# Changing a minibinder against inosine-5'-monophosphate dehydrogenase

The target is inosine-5'-monophosphate dehydrogenase from Picrophilus torridus, possibly a single domain of it: MVLYAEDIMHRDNRVYDPDTDCLTASKIMSDERHGYIIIGKNGKPEGIITEWDLINKVLARNINPEGIKLKDIMSTNLISVSSKTPMDRIADIMAINGIRRLLVIENGKFLGVITSRDILRFFHDYVKDVVDIASKFGIR

The starting design is a 63-residue minibinder: MKTFAEKLDEAIEIIDRSPKPDGDLRAFLKIIRYIYGEDGDGGDEEERKALRLAEQFLDYILQ

The target site is mostly helical. Met87, Ala91, Met94, Ile119, Leu120, Phe122 and Phe123 form a nonpolar surface that continues toward Tyr126 and Val127, bordered by acidic Asp88 and Asp92 and basic Arg100 and Arg117. The binder meets it with its second and third helices.

All structures and binding effects here are computed, and none is measured. Each mutant is made from and compared with the current lead, the best design so far.

## Ile31Glu

The Ile31Glu mutant is predicted to bind much more weakly than the starting design. Ile31, on the binder's second helix, nestles among the target's Ala91, Met94, Ile119 and Leu120. With glutamate there, the binder cannot be placed reliably. A likely reason is the cost of burying a charge among nonpolar side chains.

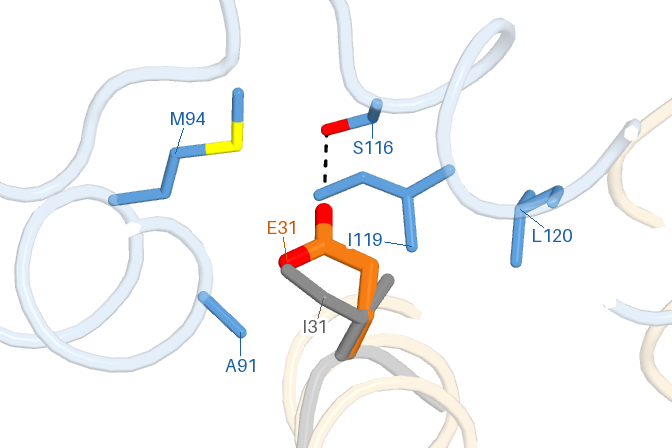
Ile31Glu, with the old side chain in gray, the new one in orange, and target Ala91, Met94, Ile119 and Leu120 in blue. Only one of the repeated predictions is pictured each time, with dashes for its possible hydrogen bonds; only those that persist from model to model count as bonds in the text.

## Leu25Tyr and Tyr36Asn

Together, Leu25Tyr and Tyr36Asn greatly weaken predicted binding. In the lead's second helix, Leu25 only grazes target Phe123, while Tyr36 lies against target Leu120 and hydrogen-bonds to Ser116 and the Arg117 backbone. The mutant has no dependable placement. Asparagine may be too short to replace the ring, but the two changes cannot be separated.

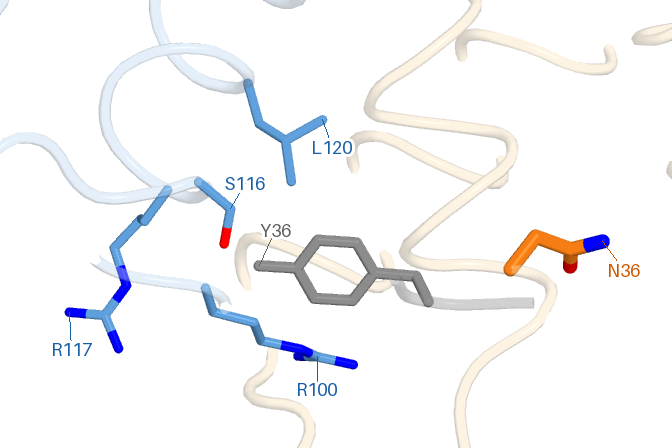
Tyr36Asn beside target Arg100, Ser116, Arg117 and Leu120.

## Phe28Thr

With Phe28Thr, the binder is expected to bind more weakly. The phenylalanine reaches from the second helix to target Met87, Ile119, Phe122 and Phe123, whereas threonine keeps only Phe123. The small side chain probably leaves this hydrophobic hollow underfilled, despite a new contact elsewhere between binder Tyr60 and target Val130.

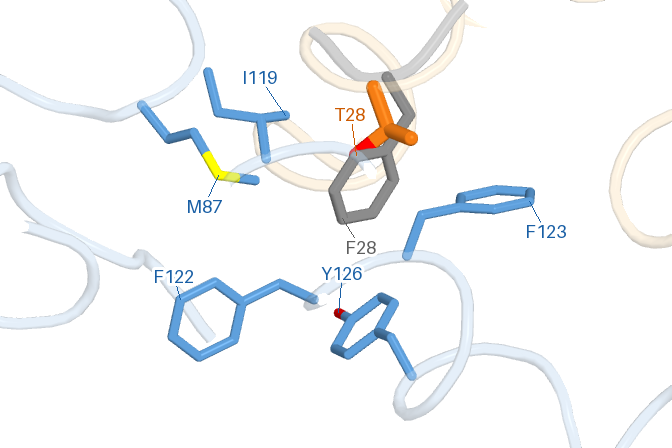
Phe28Thr among target Met87, Ile119, Phe122, Phe123 and Tyr126.

## Arg26Ser

Arg26Ser leaves predicted binding about the same, so the lead stands. On the second helix, Arg26 forms salt bridges with target Asp88 and Asp92, while serine makes no lasting contact. Binder Lys30 also loses its bridge to Asp92, but binder Asp22 and Leu25 now meet target Tyr126. These gains may compensate, or the bridges may be worth little in competition with water.

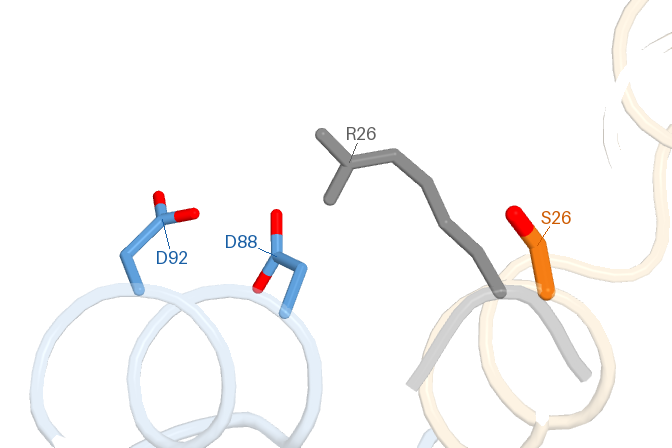
Arg26Ser opposite target Asp88 and Asp92.

## Ala54Arg and Phe57Trp

The mutant combining Ala54Arg and Phe57Trp is predicted to bind far more weakly. On the lead's third helix, Ala54 touches target Phe123 and Phe57 touches target Val127. After the changes, no trustworthy arrangement of the complex emerges. A long charged side chain and a larger ring could each crowd this nonpolar face, so neither can be singled out.

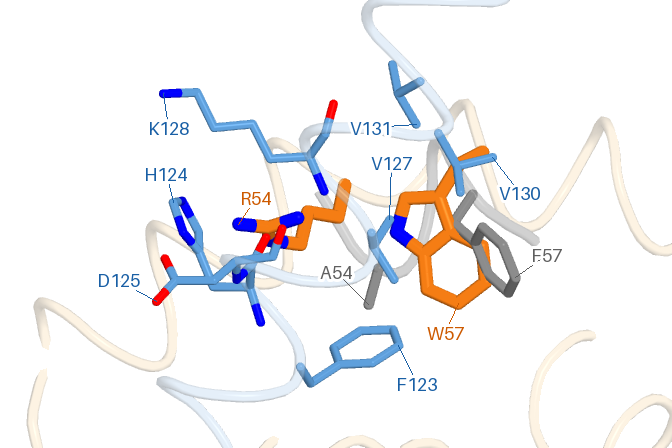
Ala54Arg and Phe57Trp, laid onto the earlier design's pose, with target Phe123, His124, Val127 and Val130.

## Arg26Lys

Computed binding is essentially unchanged by Arg26Lys, and arginine stays. Lysine keeps the positive charge but only brushes target Asp88, giving up the salt bridges to Asp88 and Asp92. Taken with the serine mutant, this suggests that the bridges from binder position 26 are dispensable.

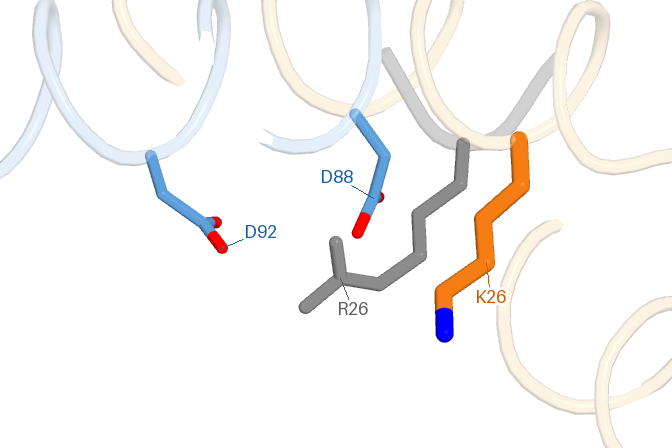
Arg26Lys near target Asp88 and Asp92.

## Glu46Pro

The Glu46Pro mutant is predicted to bind more tightly and becomes the current lead. Both side chains touch target Arg117 from near the start of the third helix. Elsewhere, binder Tyr34 gains a hydrogen bond to the target's Gly98 backbone and binder Leu25 meets target Tyr126, while binder Tyr36 lets go of target Ser116.

The local contact does not explain the gain. Proline often suits the first turn of a helix, and its rigidity may help settle the binder on the site.

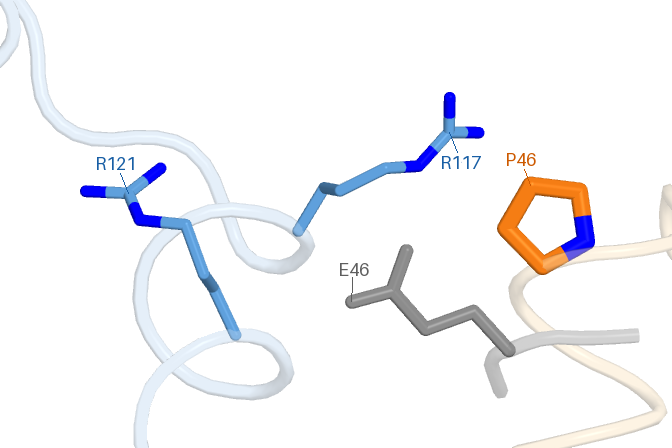
Glu46Pro beside target Arg117 and Arg121.

## Asp24Glu

Asp24Glu weakens predicted binding relative to the Pro46 lead. Early in the second helix, Asp24 hydrogen-bonds to the backbone of target Leu3 and rests against Met87. Glutamate bonds to the backbone of both Val2 and Leu3 on the target, and trades Met87 for Phe123. Its extra length may fit less comfortably, and added hydrogen bonding is no guarantee of improvement.

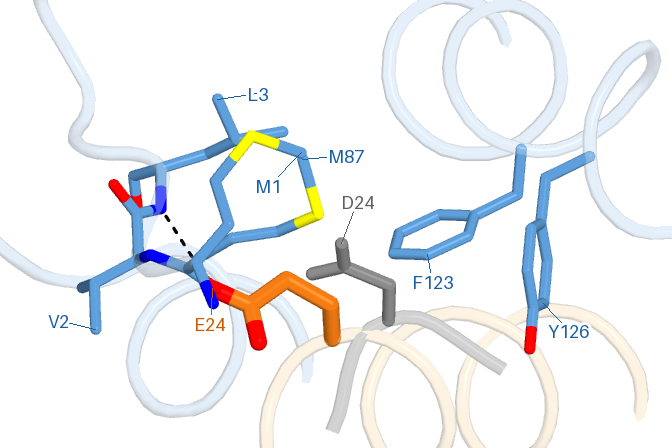
Asp24Glu with target Val2, Leu3, Met87 and Phe123.

## Asp24Asn

The Asp24Asn mutant is expected to bind about as tightly as the lead and is not carried forward. Asparagine retains the target's Leu3 backbone and Met87 as partners and adds a hydrogen bond to its Met1 backbone. Since asparagine preserves aspartate's size and glutamate preserves its charge, size appears to matter more here.

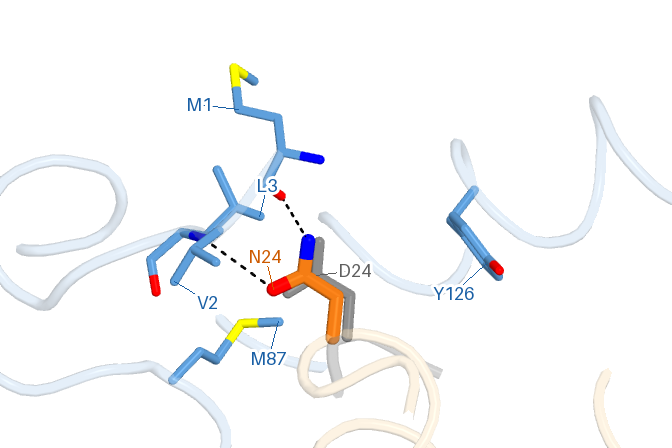
Asp24Asn with target Met1, Val2, Leu3 and Met87.

## Ala27Gly

With Ala27Gly, the binder is predicted to bind much more tightly, making this mutant the current lead. Ala27, on the second helix, sits against target Met87 and Asp88, whereas glycine only skims these residues and Ala91. Binder Phe28 gains contact with target Leu3, and binder Asp24 loses Met87.

Glycine usually destabilizes a helix, and these contacts hardly account for so large a gain. One possibility is that removing the methyl group relieves crowding and lets neighboring side chains seat better.

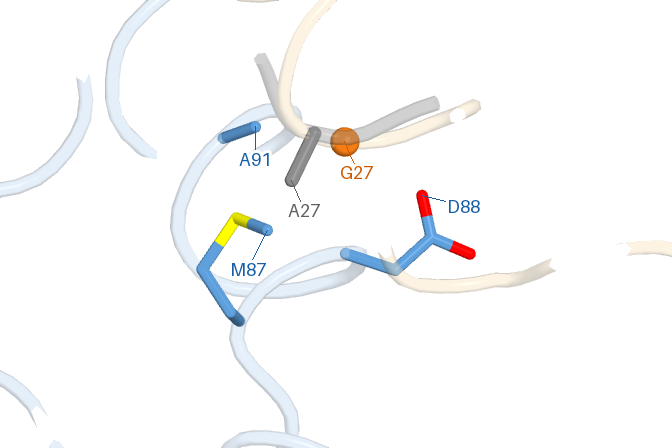
Ala27Gly facing target Met87, Asp88 and Ala91.

## Gly23Lys and Glu47Gln

Adding Gly23Lys and Glu47Gln tightens predicted binding, and both join Pro46 and Gly27 in the current lead. At the start of the second helix, lysine lies against target Asp88, which glycine scarcely reaches. On the third helix, Glu47's salt bridge to target Arg100 gives way to glutamine's faint contact with Arg100 and Leu120. Binder Phe57 also gains target Tyr126.

A positive charge plausibly suits the target's acidic edge, but neither change is tested alone, so the credit belongs to the pair.

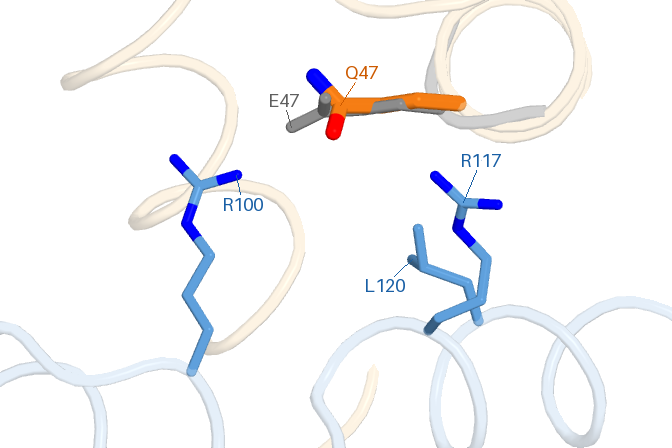
Glu47Gln near target Arg100, Arg117 and Leu120.

## Ile31Tyr

Ile31Tyr makes no clear difference to modelled binding, so isoleucine remains. Tyrosine keeps target Met94, Ser116 and Ile119, exchanges Ala91 for Leu120, and hydrogen-bonds to Ser116. Neighboring binder Ile32 loses Leu120. Unlike glutamate, tyrosine offers a broad uncharged surface, which may be why this position accepts it.

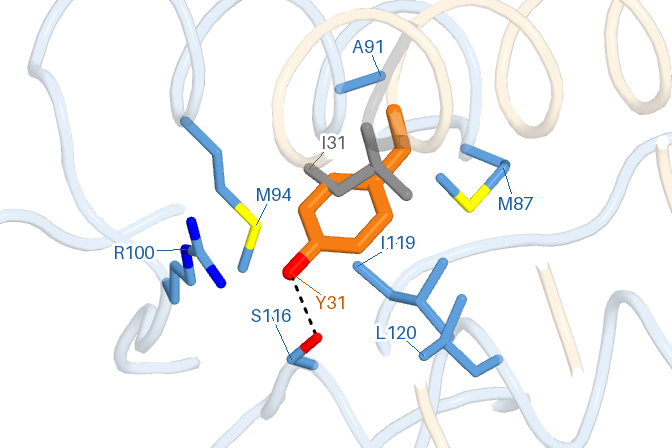
Ile31Tyr among target Ala91, Met94, Ser116, Ile119 and Leu120.

## Tyr34Trp and Gln47Tyr

The mutant carrying Tyr34Trp and Gln47Tyr is predicted to bind more weakly. On the second helix, tryptophan covers the same target residues as Tyr34 (Met94, Ala95 and Gly98 through Arg100) but loses the hydrogen bonds to the Gly98 and Ile99 backbone. Binder Tyr47 engages more than glutamine does, lying against target Leu120 and bonding to Ser116, while binder Glu38 loses its salt bridge to Arg100. Losing the Tyr34 hydroxyl is a plausible cost, though either change could be responsible.

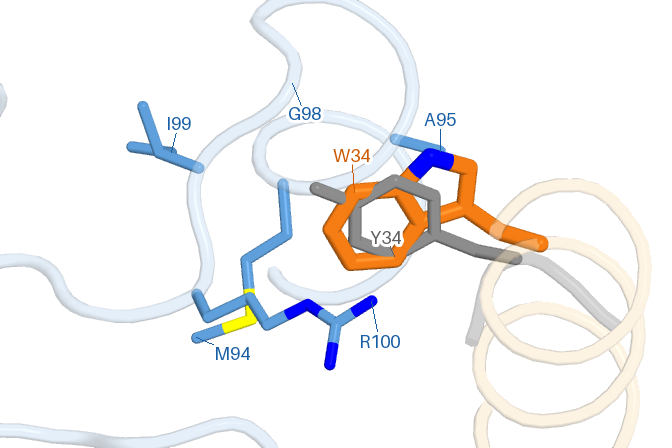
Tyr34Trp against target Met94, Ala95, Gly98, Ile99 and Arg100.

## Leu53Ser

Predicted binding becomes far weaker with Leu53Ser. From the third helix, leucine covers target Phe123, His124 and Val127, while serine offers only a hydrogen bond to His124. Binder Asp22 also loses its hydrogen bond to target Tyr126. A small polar group apparently cannot replace the hydrophobic cover.

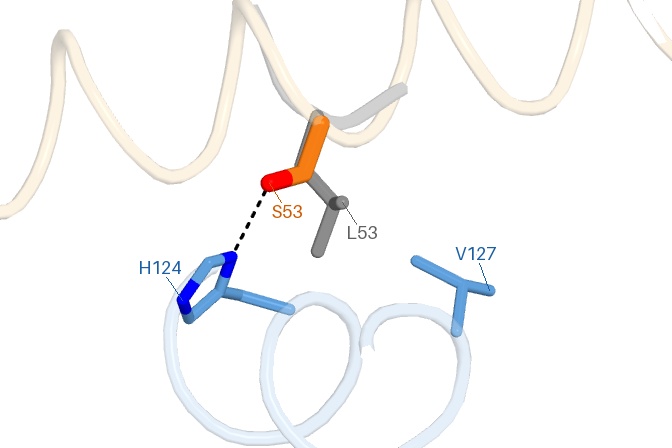
Leu53Ser, with the old binder laid onto the new pose, beside target His124 and Val127.

## Ile32Trp

The Ile32Trp mutant is expected to bind more weakly. Either side chain reaches target Leu120 and Phe123 from the second helix, but the surroundings shift. Although some contacts form, binder Leu25 and Phe57 lose target Tyr126, and binder Ala50 loses Leu120. The bulky ring may disturb how the two helices lie on the site.

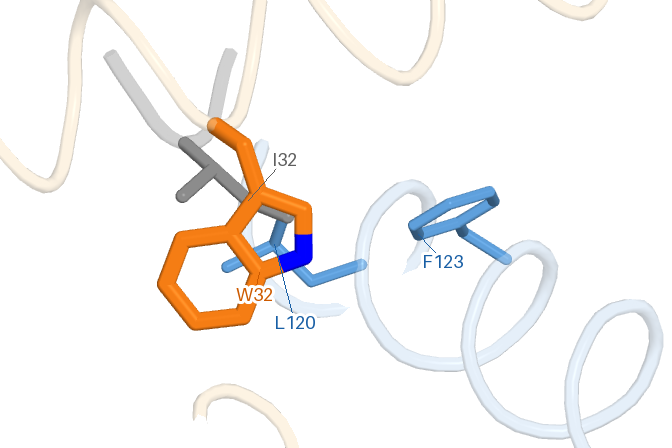
Ile32Trp against target Leu120 and Phe123.

## Tyr60Glu

Tyr60Glu leaves computed binding roughly level, and the lead keeps tyrosine. Near the end of the third helix, Tyr60 leans on target Arg140, which glutamate hardly reaches despite its complementary charge. This peripheral contact seems to contribute little.

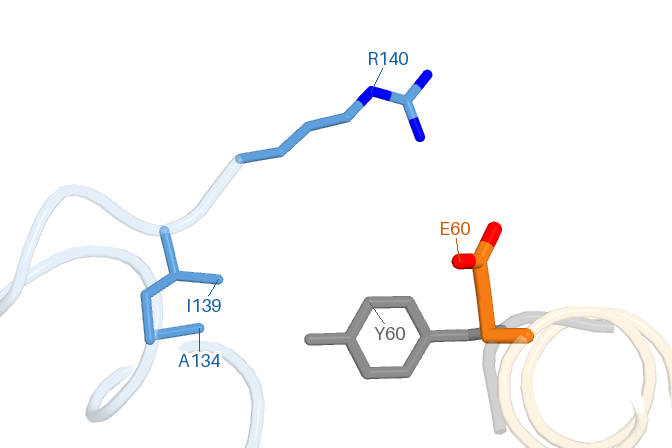
Tyr60Glu near target Ala134, Ile139 and Arg140.

## The final design: Gly23Lys, Ala27Gly, Glu46Pro and Glu47Gln

The best design overall carries these four changes. It is predicted to bind much more tightly than the starting design, and its interface is modelled with confidence.

Its sequence is: MKTFAEKLDEAIEIIDRSPKPDKDLRGFLKIIRYIYGEDGDGGDEPQRKALRLAEQFLDYILQ

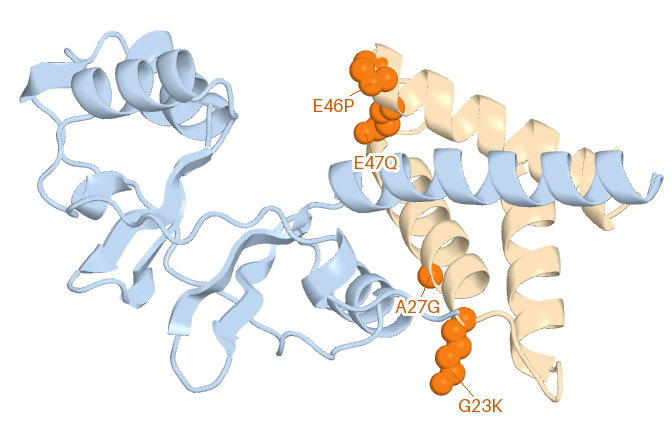
The whole final complex, with the target in pale blue, the binder in pale orange and the side chains that differ from the start as orange spheres.

## What this target wants from a binder

The predictions favor a well-fitted hydrophobic center. On the binder, that means a large nonpolar side chain such as Phe28 against target Met87, Ile119, Phe122 and Phe123, an uncharged isoleucine or tyrosine at position 31, and Leu53 over target Phe123 and Val127. More bulk is not always useful: binder position 32 does better with isoleucine than tryptophan, and position 27 much better with glycine than alanine.

Around that center, they favor proline at binder position 46, a short aspartate or asparagine at 24 to meet the target's Leu3 backbone, and Lys23 together with Gln47. Binder positions 26 and 60 tolerate the changes tried. Keeping binder Tyr34, Tyr36, Ala54 and Phe57 is prudent, although the evidence comes only from paired changes.

The predictions argue against placing charge in the nonpolar center, shrinking its anchors to small polar residues, and giving up hydrophobic cover for a hydrogen bond.